# Refining a minibinder against a Spo0A homolog

The target was a stage 0 sporulation protein A homolog from Eubacteriales, possibly a single domain of it. Its site combined helices, strands and loops into a largely hydrophobic surface with polar and charged edges.

Target sequence: MVIGIIEDDTLLRKSLDISLQNKGYTTILAGSRKEAIKNIDSSVDLLIVDIGLPDGDGINLYQELQKNGRIPAIFLTAKDDEKDMLKAFDIGADDYVVKPFSIKVLL

Starting binder, a 69-residue minibinder: QRRRRLRFLRSFIRETLRIIDFFRELFERKDYDGNLDEIKEEASRRFPGYSDDFLEDAFEVAREVLLRR

Structure prediction before any mutation:
């Protein structure tokens, strides 16, 4: 199973990459919209897409990538982005995950 | 079958990101003294529902990104 990871935060991108490879998945990485368009192809079985990319909206990018066929997606979103979650589900996203934030206040 | 696989991956991704964020905060504190065993023990206390193998994998990822080149 080939998983495309579209995330601009280097720690998050590498963390997902290594963790998924350790579980036996093959990964294709992109740190931006331009990289995703270049690197993501028909071999990808699932996308993990950060909504907040430096050069474009991840939801819009997902729609562009689907022109060659539907690819299931899990979106990464900031905690208070209900609007982005509603837009993702409107375009047929399969699921979402809220990105972590600093919780040292909660310790 | 595809739906079940997606739910597993979502949970795995969520758990991985939560643990990595915890390690990110620890590594960014200026008073961190580099005692890696103590950090691993604190992670086990903070995330008691996670296997030791999972926590070790997440710690090695965080260490590779934050403490090494």
């Amino acid at each position: 199973m080939v998983i495309g990871i579209i995330e601009d935060d280097t720690l998050l991108r590498k963390s997902l990459d290594i963790s998924l490879q350790n579980k036996g998945y093959t990964t294709i990485l992109a740190g931006s919209r331009k990289e995703a368009i270049k690197n993501i192809d028909s071999s990808v079985d699932l996308l993990i897409v950060d909504i907040g990319l430096p050069d474009g909206d991840g939801i819009n990018l997902y729609q562009e990538l689907q022109k060659n066929g539907r690819i299931p997606a899990i979106f990464l979103t900031a905690k208070d982005d209900e609007k982005d979650m509603l837009k993702a589900f409107d375009i047929g996203a399969d699921d979402y995950v809220v990105k972590p934030f600093s919780i040292k206040v909660l310790l | 079958q595809r739906r079940r696989r997606l739910r597993f991956l979502r949970s795995f991704i969520r758990e991985t990101l939560r643990i990595i964020d915890f390690f990110r905060e620890l590594f960014e504190r200026k008073d961190y003294d580099g005692n890696l065993d103590e950090i691993k023990e604190e992670a086990s206390r903070r995330f008691p529902g996670y296997s030791d193998d999972f926590l070790e994998d997440a710690f090695e990822v965080a260490r590779e990104v934050l403490l090494r080149r």

The binder's first helix lay across this site, while its third helix met the target around Leu11 and Ile18. Each step made substitutions in the running best, initially the starting binder. All structures and outcomes came from computational prediction, and real binding may differ.

## Step 1

With proline in place of Arg2 and glutamate in place of Asp21, predicted association was on par with the running best. Position 2 lost its contact with the target's Pro72, while Glu21 kept the target's Pro100 and added a hydrogen bond to its Ser102. Neither substitution was retained.

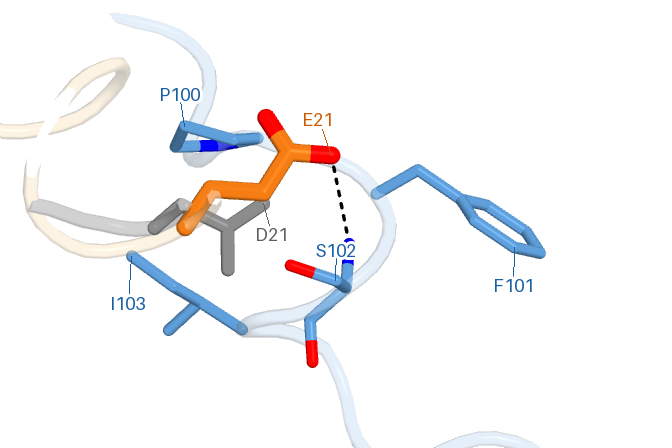
Glutamate in place of Asp21 near the target's Pro100 and Ser102, with the old side chain gray, the new one orange and target residues blue. Each close-up shows one of several predicted models, with close polar atoms joined by dashes; the text counts only contacts that most of the models share.

## Step 2

Valine in place of Ile13, with methionine in place of Glu42, made little difference to complex formation as modelled. Ile13 had nestled against the target's Leu16, Ile48 and Ile74; Glu42 had no stable contact. The variant could not be placed reliably, leaving the tie uncertain, and was set aside.

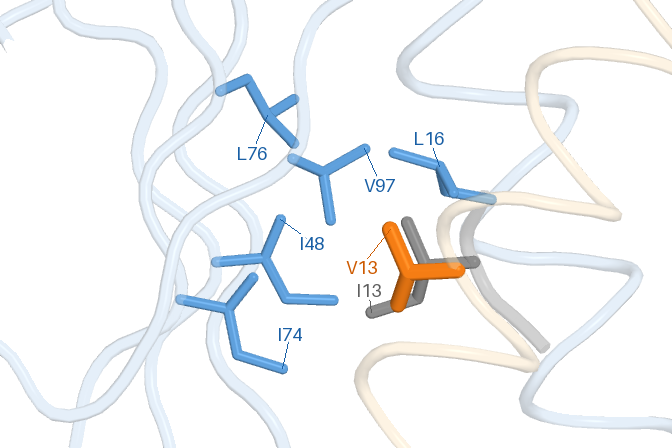
Valine in place of Ile13, beside the target's Leu16, Ile48 and Ile74.

## Step 3

The mutant with phenylalanine in place of Arg10 and aspartate in place of Glu25 was expected to bind less avidly and was dropped. Arg10 had lain against the target's Val97 and formed a salt bridge with its Asp95, whereas Glu25 only grazed its Ser102. The new pose was uncertain, but phenylalanine cannot supply that charge pairing.

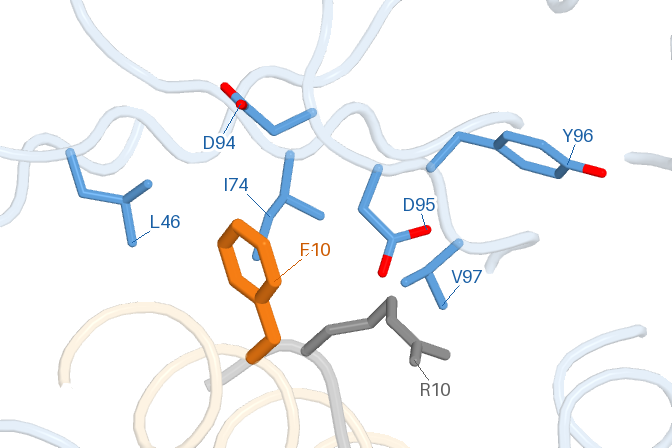
Phenylalanine in place of Arg10, near the target's Asp95 and Val97.

## Step 4

Against the running best, glutamate in place of Leu9 and glutamine in place of Glu25 lowered predicted affinity and were discarded. Leu9 had sat among the target's Ile3, Tyr25 and Leu46. No dependable pose emerged, though burying a carboxylate among such greasy neighbors would plausibly be costly.

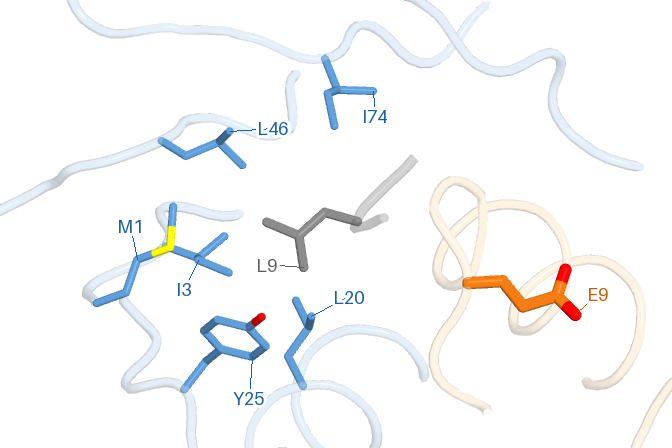
Glutamate in place of Leu9, overlaid on the earlier pose with the target's Ile3, Tyr25 and Leu46.

## Step 5

The computed consequence of phenylalanine in place of Arg10 and histidine in place of Arg24 was weakened binding. These arginines had formed salt bridges with the target's Asp95 and Asp9, respectively. Losing that attraction was a likely cost, although the pose was unresolved and neither substitution was isolated. Both arginines stayed.

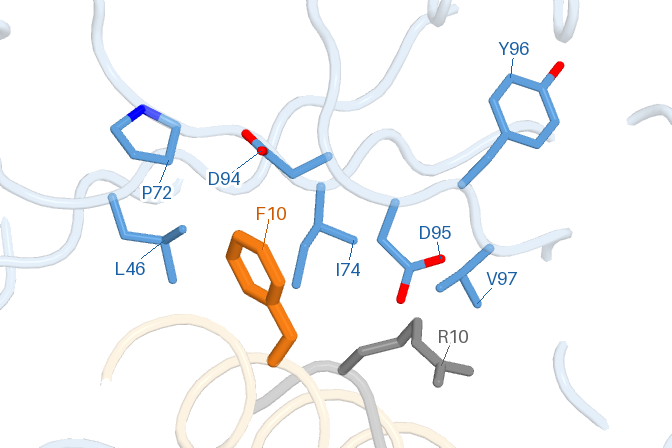
Phenylalanine in place of Arg10, with the target's Asp94, Asp95 and Val97.

## Step 6

Once asparagine in place of Arg2 and glutamine in place of Arg18 were introduced, the modelled interaction persisted essentially unaltered. Asn2 lost touch with the target's Pro72, and Gln18, like the arginine, only brushed its Pro100. Both positions appeared peripheral, and the running best stood.

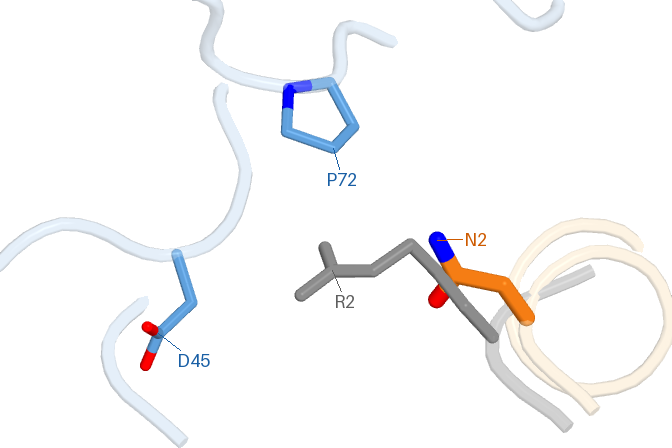
Asparagine in place of Arg2, near the target's Asp45 and Pro72.

## Step 7

With aspartate in place of Arg10 and leucine in place of Ile20, association was predicted to be disfavored, and the pair was rejected. Ile20 had touched the target's Leu11 and Ser15. The pose was unreliable, but Asp10 could repel the target's Asp95, and every variant lacking Arg10 had lost ground.

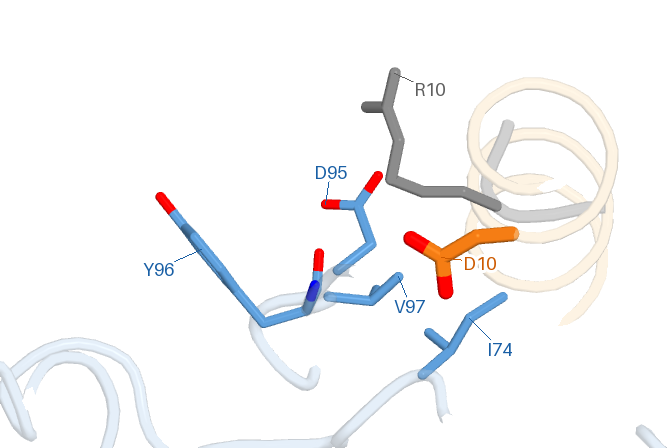
Aspartate in place of Arg10, overlaid on the earlier pose with the target's Asp95 and Val97.

## Step 8

Arginine in place of Leu17, with glutamine in place of Ile20, brought a predicted loss in complex formation and was not kept. Leu17 had rested on the target's Leu12 and Pro100. No trustworthy pose was found, but trading hydrophobic side chains for polar ones probably suited this nonpolar stretch poorly.

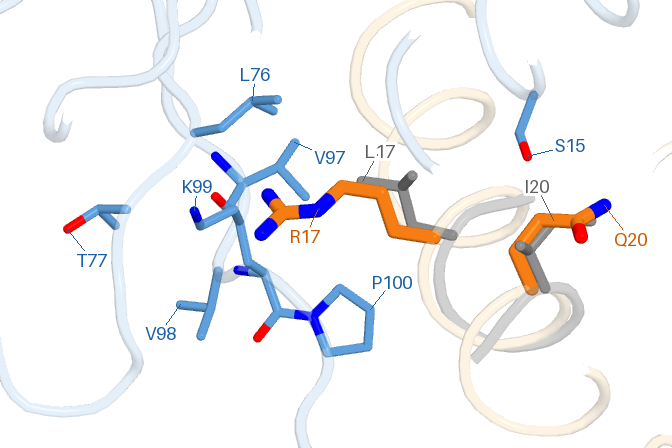
Arginine in place of Leu17 and glutamine in place of Ile20, overlaid on the earlier pose with the target's Ser15, Leu76 and Pro100.

## Step 9

The mutant with threonine in place of Phe12 and methionine in place of Arg14 was expected to bind far more avidly, and became the running best. Thr12 kept phenylalanine's target neighbors, Ser19, Leu20 and Lys23, and position 14 still only skimmed the target's Val97. Elsewhere, the binder's Phe8 gained the target's Lys23 and Tyr25, and Leu6 gained its Ile74, while a few other contacts lapsed. Removing the rigid ring may have let the helix settle differently, but the contacts did not fully explain so large a gain.

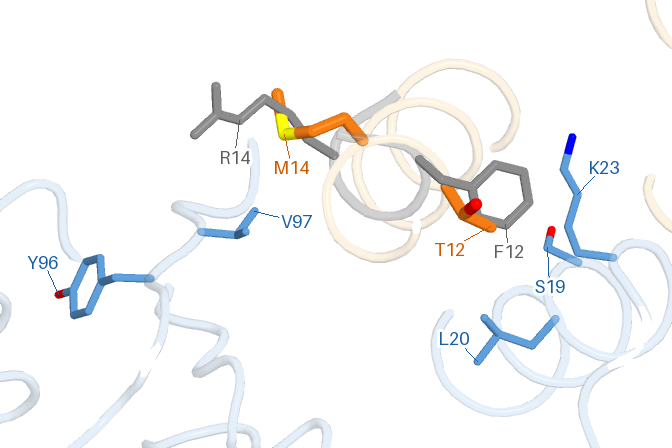
Threonine in place of Phe12 and methionine in place of Arg14, with the target's Ser19, Leu20, Lys23 and Val97.

## Step 10

Over this new baseline, arginine in place of Thr12 and leucine in place of Ala58 raised predicted affinity, and both were carried forward. Arg12 gave up the target's Leu20 but hydrogen-bonded to its Ser19 and Asn22, despite lying near the like charge of its Lys23. Ala58 had scarcely reached the target's Ile18, whereas Leu58 packed against that residue and Ser15. Either the polar bonds or the fuller packing could have been responsible.

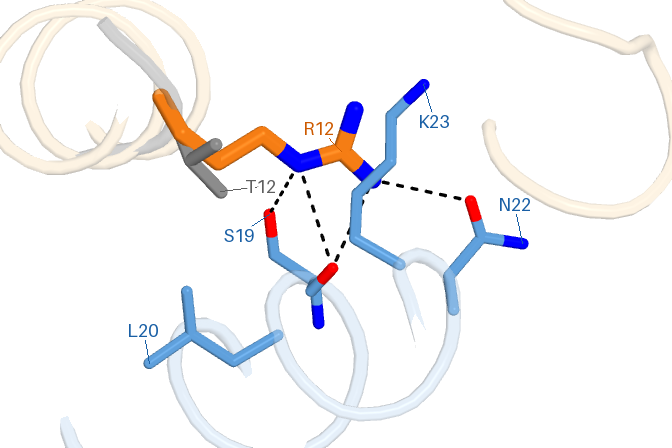
Arginine in place of Thr12, beside the target's Ser19, Asn22 and Lys23.

## Step 11

The computed consequence of aspartate in place of Glu15 and alanine in place of Ile20 was strengthened binding, giving a new running best. Position 15 had no stable contact before or after. Ala20 kept the target's Leu11 but released its Ser15 and Ile103. Meanwhile, the binder's Leu17 reached the target's Leu16, and Arg24 regained its salt bridge to the target's Asp9. A smaller side chain perhaps allowed a closer fit, though alanine was never tested alone.

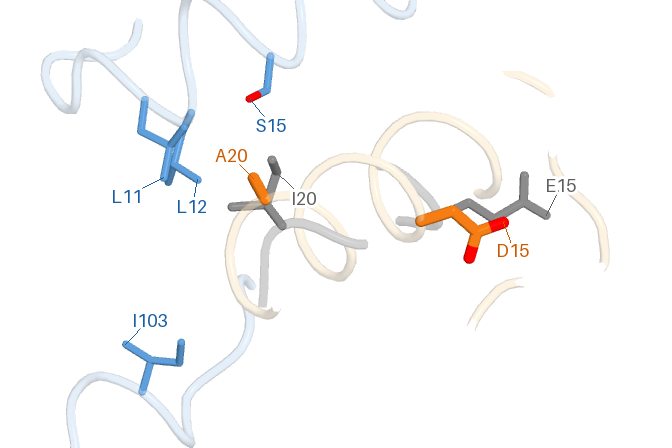
Alanine in place of Ile20 and aspartate in place of Glu15, with the target's Leu11, Ser15 and Ile103.

## Step 12

Once arginine in place of Met14 and lysine in place of Arg46 were introduced, the modelled interaction held steady, as did the running best. Met14 had by now packed against the target's Val97, which arginine only grazed; position 46 remained off the interface. This tolerance suggested that the gain in step 9 owed more to position 12.

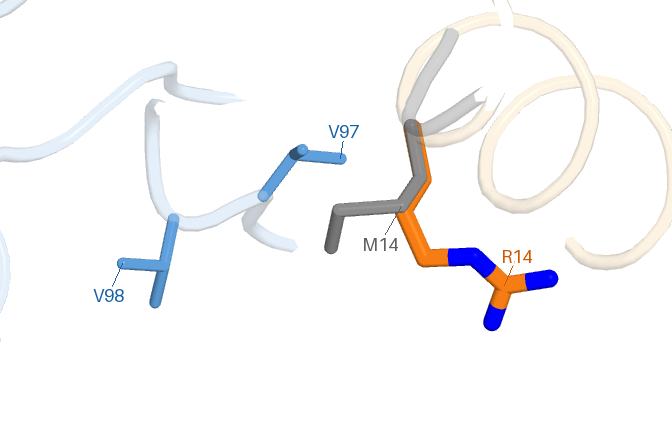
Arginine in place of Met14, near the target's Val97 and Val98.

## Step 13

With aspartate in place of both Leu17 and Ala62, predicted association was strongly disfavored, and the variant was abandoned. Leu17 had contacted the target's Leu12, Leu16, Lys99 and Pro100, and Ala62 had just reached its Leu11. The pose was undetermined, but either charge could have been stranded against nonpolar surface.

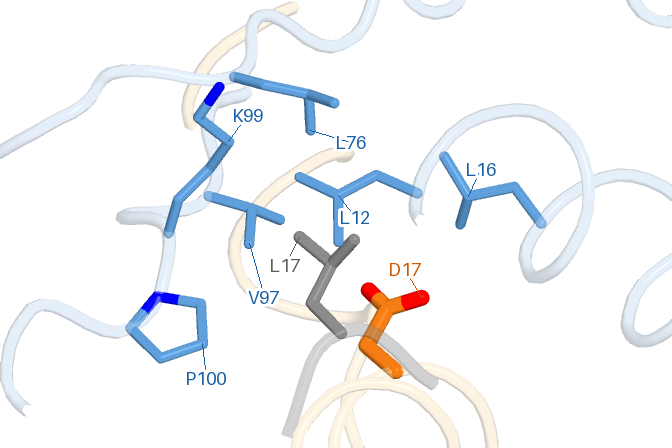
Aspartate in place of Leu17, overlaid on the earlier pose with the target's Leu12, Leu16 and Pro100.

## Step 14

Tryptophan in place of Ile13, with valine in place of Ala62, produced a large predicted loss in complex formation and was not adopted. Ile13 had fitted among the target's Leu16, Ile48, Ile74 and Val97. Tryptophan may have overfilled this pocket, though no reliable pose showed it, and enlarging Ala62 could also have hurt.

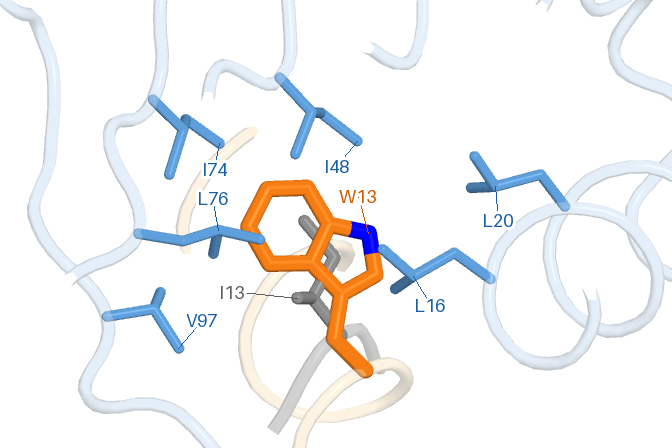
Tryptophan in place of Ile13, among the target's Leu16, Ile48, Ile74 and Val97.

## Step 15

The mutant with alanine in place of Asp21 and lysine in place of Arg46 was expected to bind much as the running best did, and did not replace it. Ala21 lost aspartate's hydrogen bond to the target's Ser102 and its contact with Pro100, and only skimmed Ile103. Position 46 again had no stable contact. The hydrogen bond appeared dispensable.

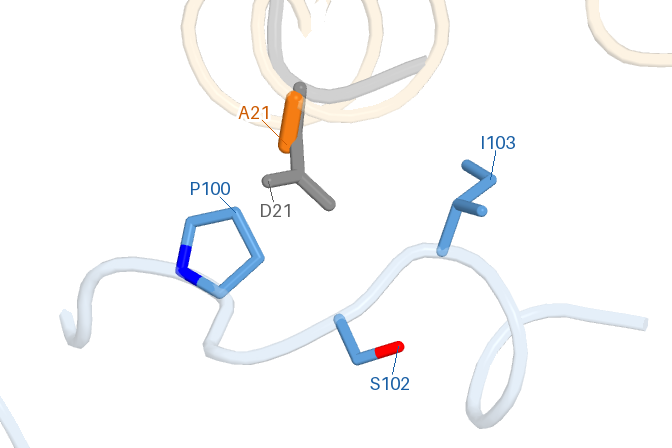
Alanine in place of Asp21, near the target's Pro100, Ser102 and Ile103.

## Step 16

Valine in place of Leu17 and asparagine in place of Arg18 kept predicted affinity near baseline and were not retained. Val17 lost the target's Leu16 but held its Leu12, Lys99 and Pro100, while position 18 stayed marginal. Given the charged variants, hydrophobicity at position 17 seemed to matter more than exact size.

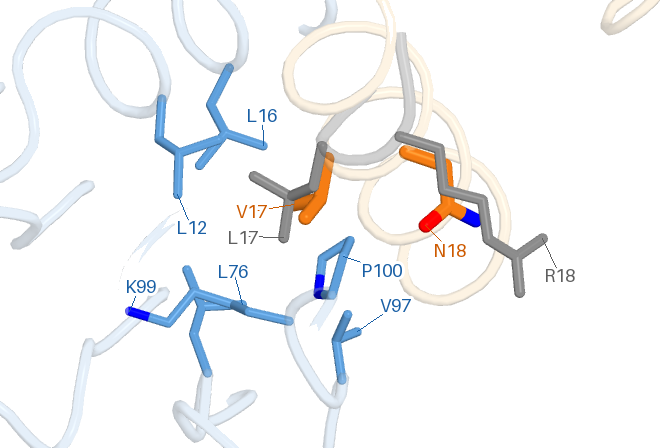
Valine in place of Leu17 and asparagine in place of Arg18, with the target's Leu12, Leu16 and Pro100.

## Step 17

The computed consequence of valine in place of Ile13 and asparagine in place of Arg18 was preserved binding, leaving the running best unchanged. Val13 lost the target's Ile74 but kept its Leu16, Ile48 and Val97, and Asn18 touched its Ile103. The pocket apparently accepted a slightly smaller branched side chain.

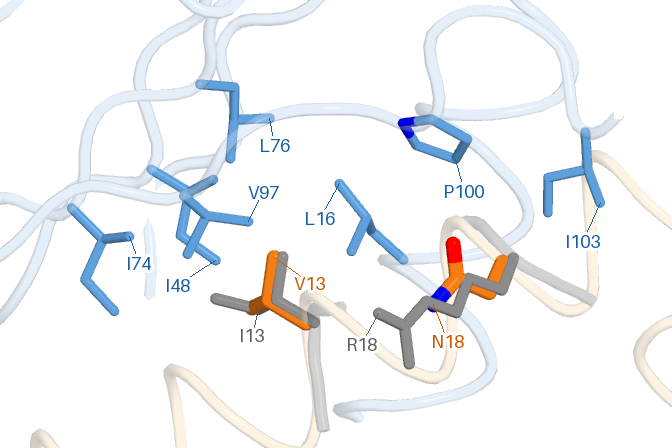
Valine in place of Ile13 and asparagine in place of Arg18, with the target's Leu16, Ile48, Val97 and Ile103.

## What this target wants from a binder

The overall best came from step 11 and carried Arg12, Met14, Asp15, Ala20 and Leu58. It had a confidently modelled interface and was predicted to bind far better than the starting binder.

Final sequence: QRRRRLRFLRSRIMDTLRIADFFRELFERKDYDGNLDEIKEEASRRFPGYSDDFLEDLFEVAREVLLRR

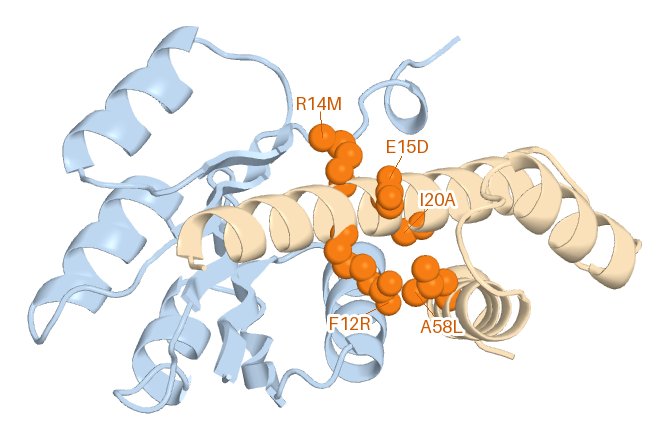
The final complex, with the target pale blue, the binder pale orange and side chains that differ from the start as orange spheres.

Because substitutions came in pairs, preferences at single positions remained inferences. The predictions favored an aliphatic stripe along the binder's first helix: leucine at 9, isoleucine or valine at 13, and leucine or valine at 17. Alongside it, they favored arginines at 10 and 24, facing the target's Asp95 and Asp9. They also favored a hydrogen-bonding residue at 12 near the target's Ser19, a small alanine at 20, and leucine at 58 against the target's Ile18. Binder positions 2, 14, 18, 21 and 46 tolerated the changes tried.

The predictions argued against placing charge at 9 or 17, adding bulk at 13, replacing Arg10 and, less certainly, enlarging Ala62.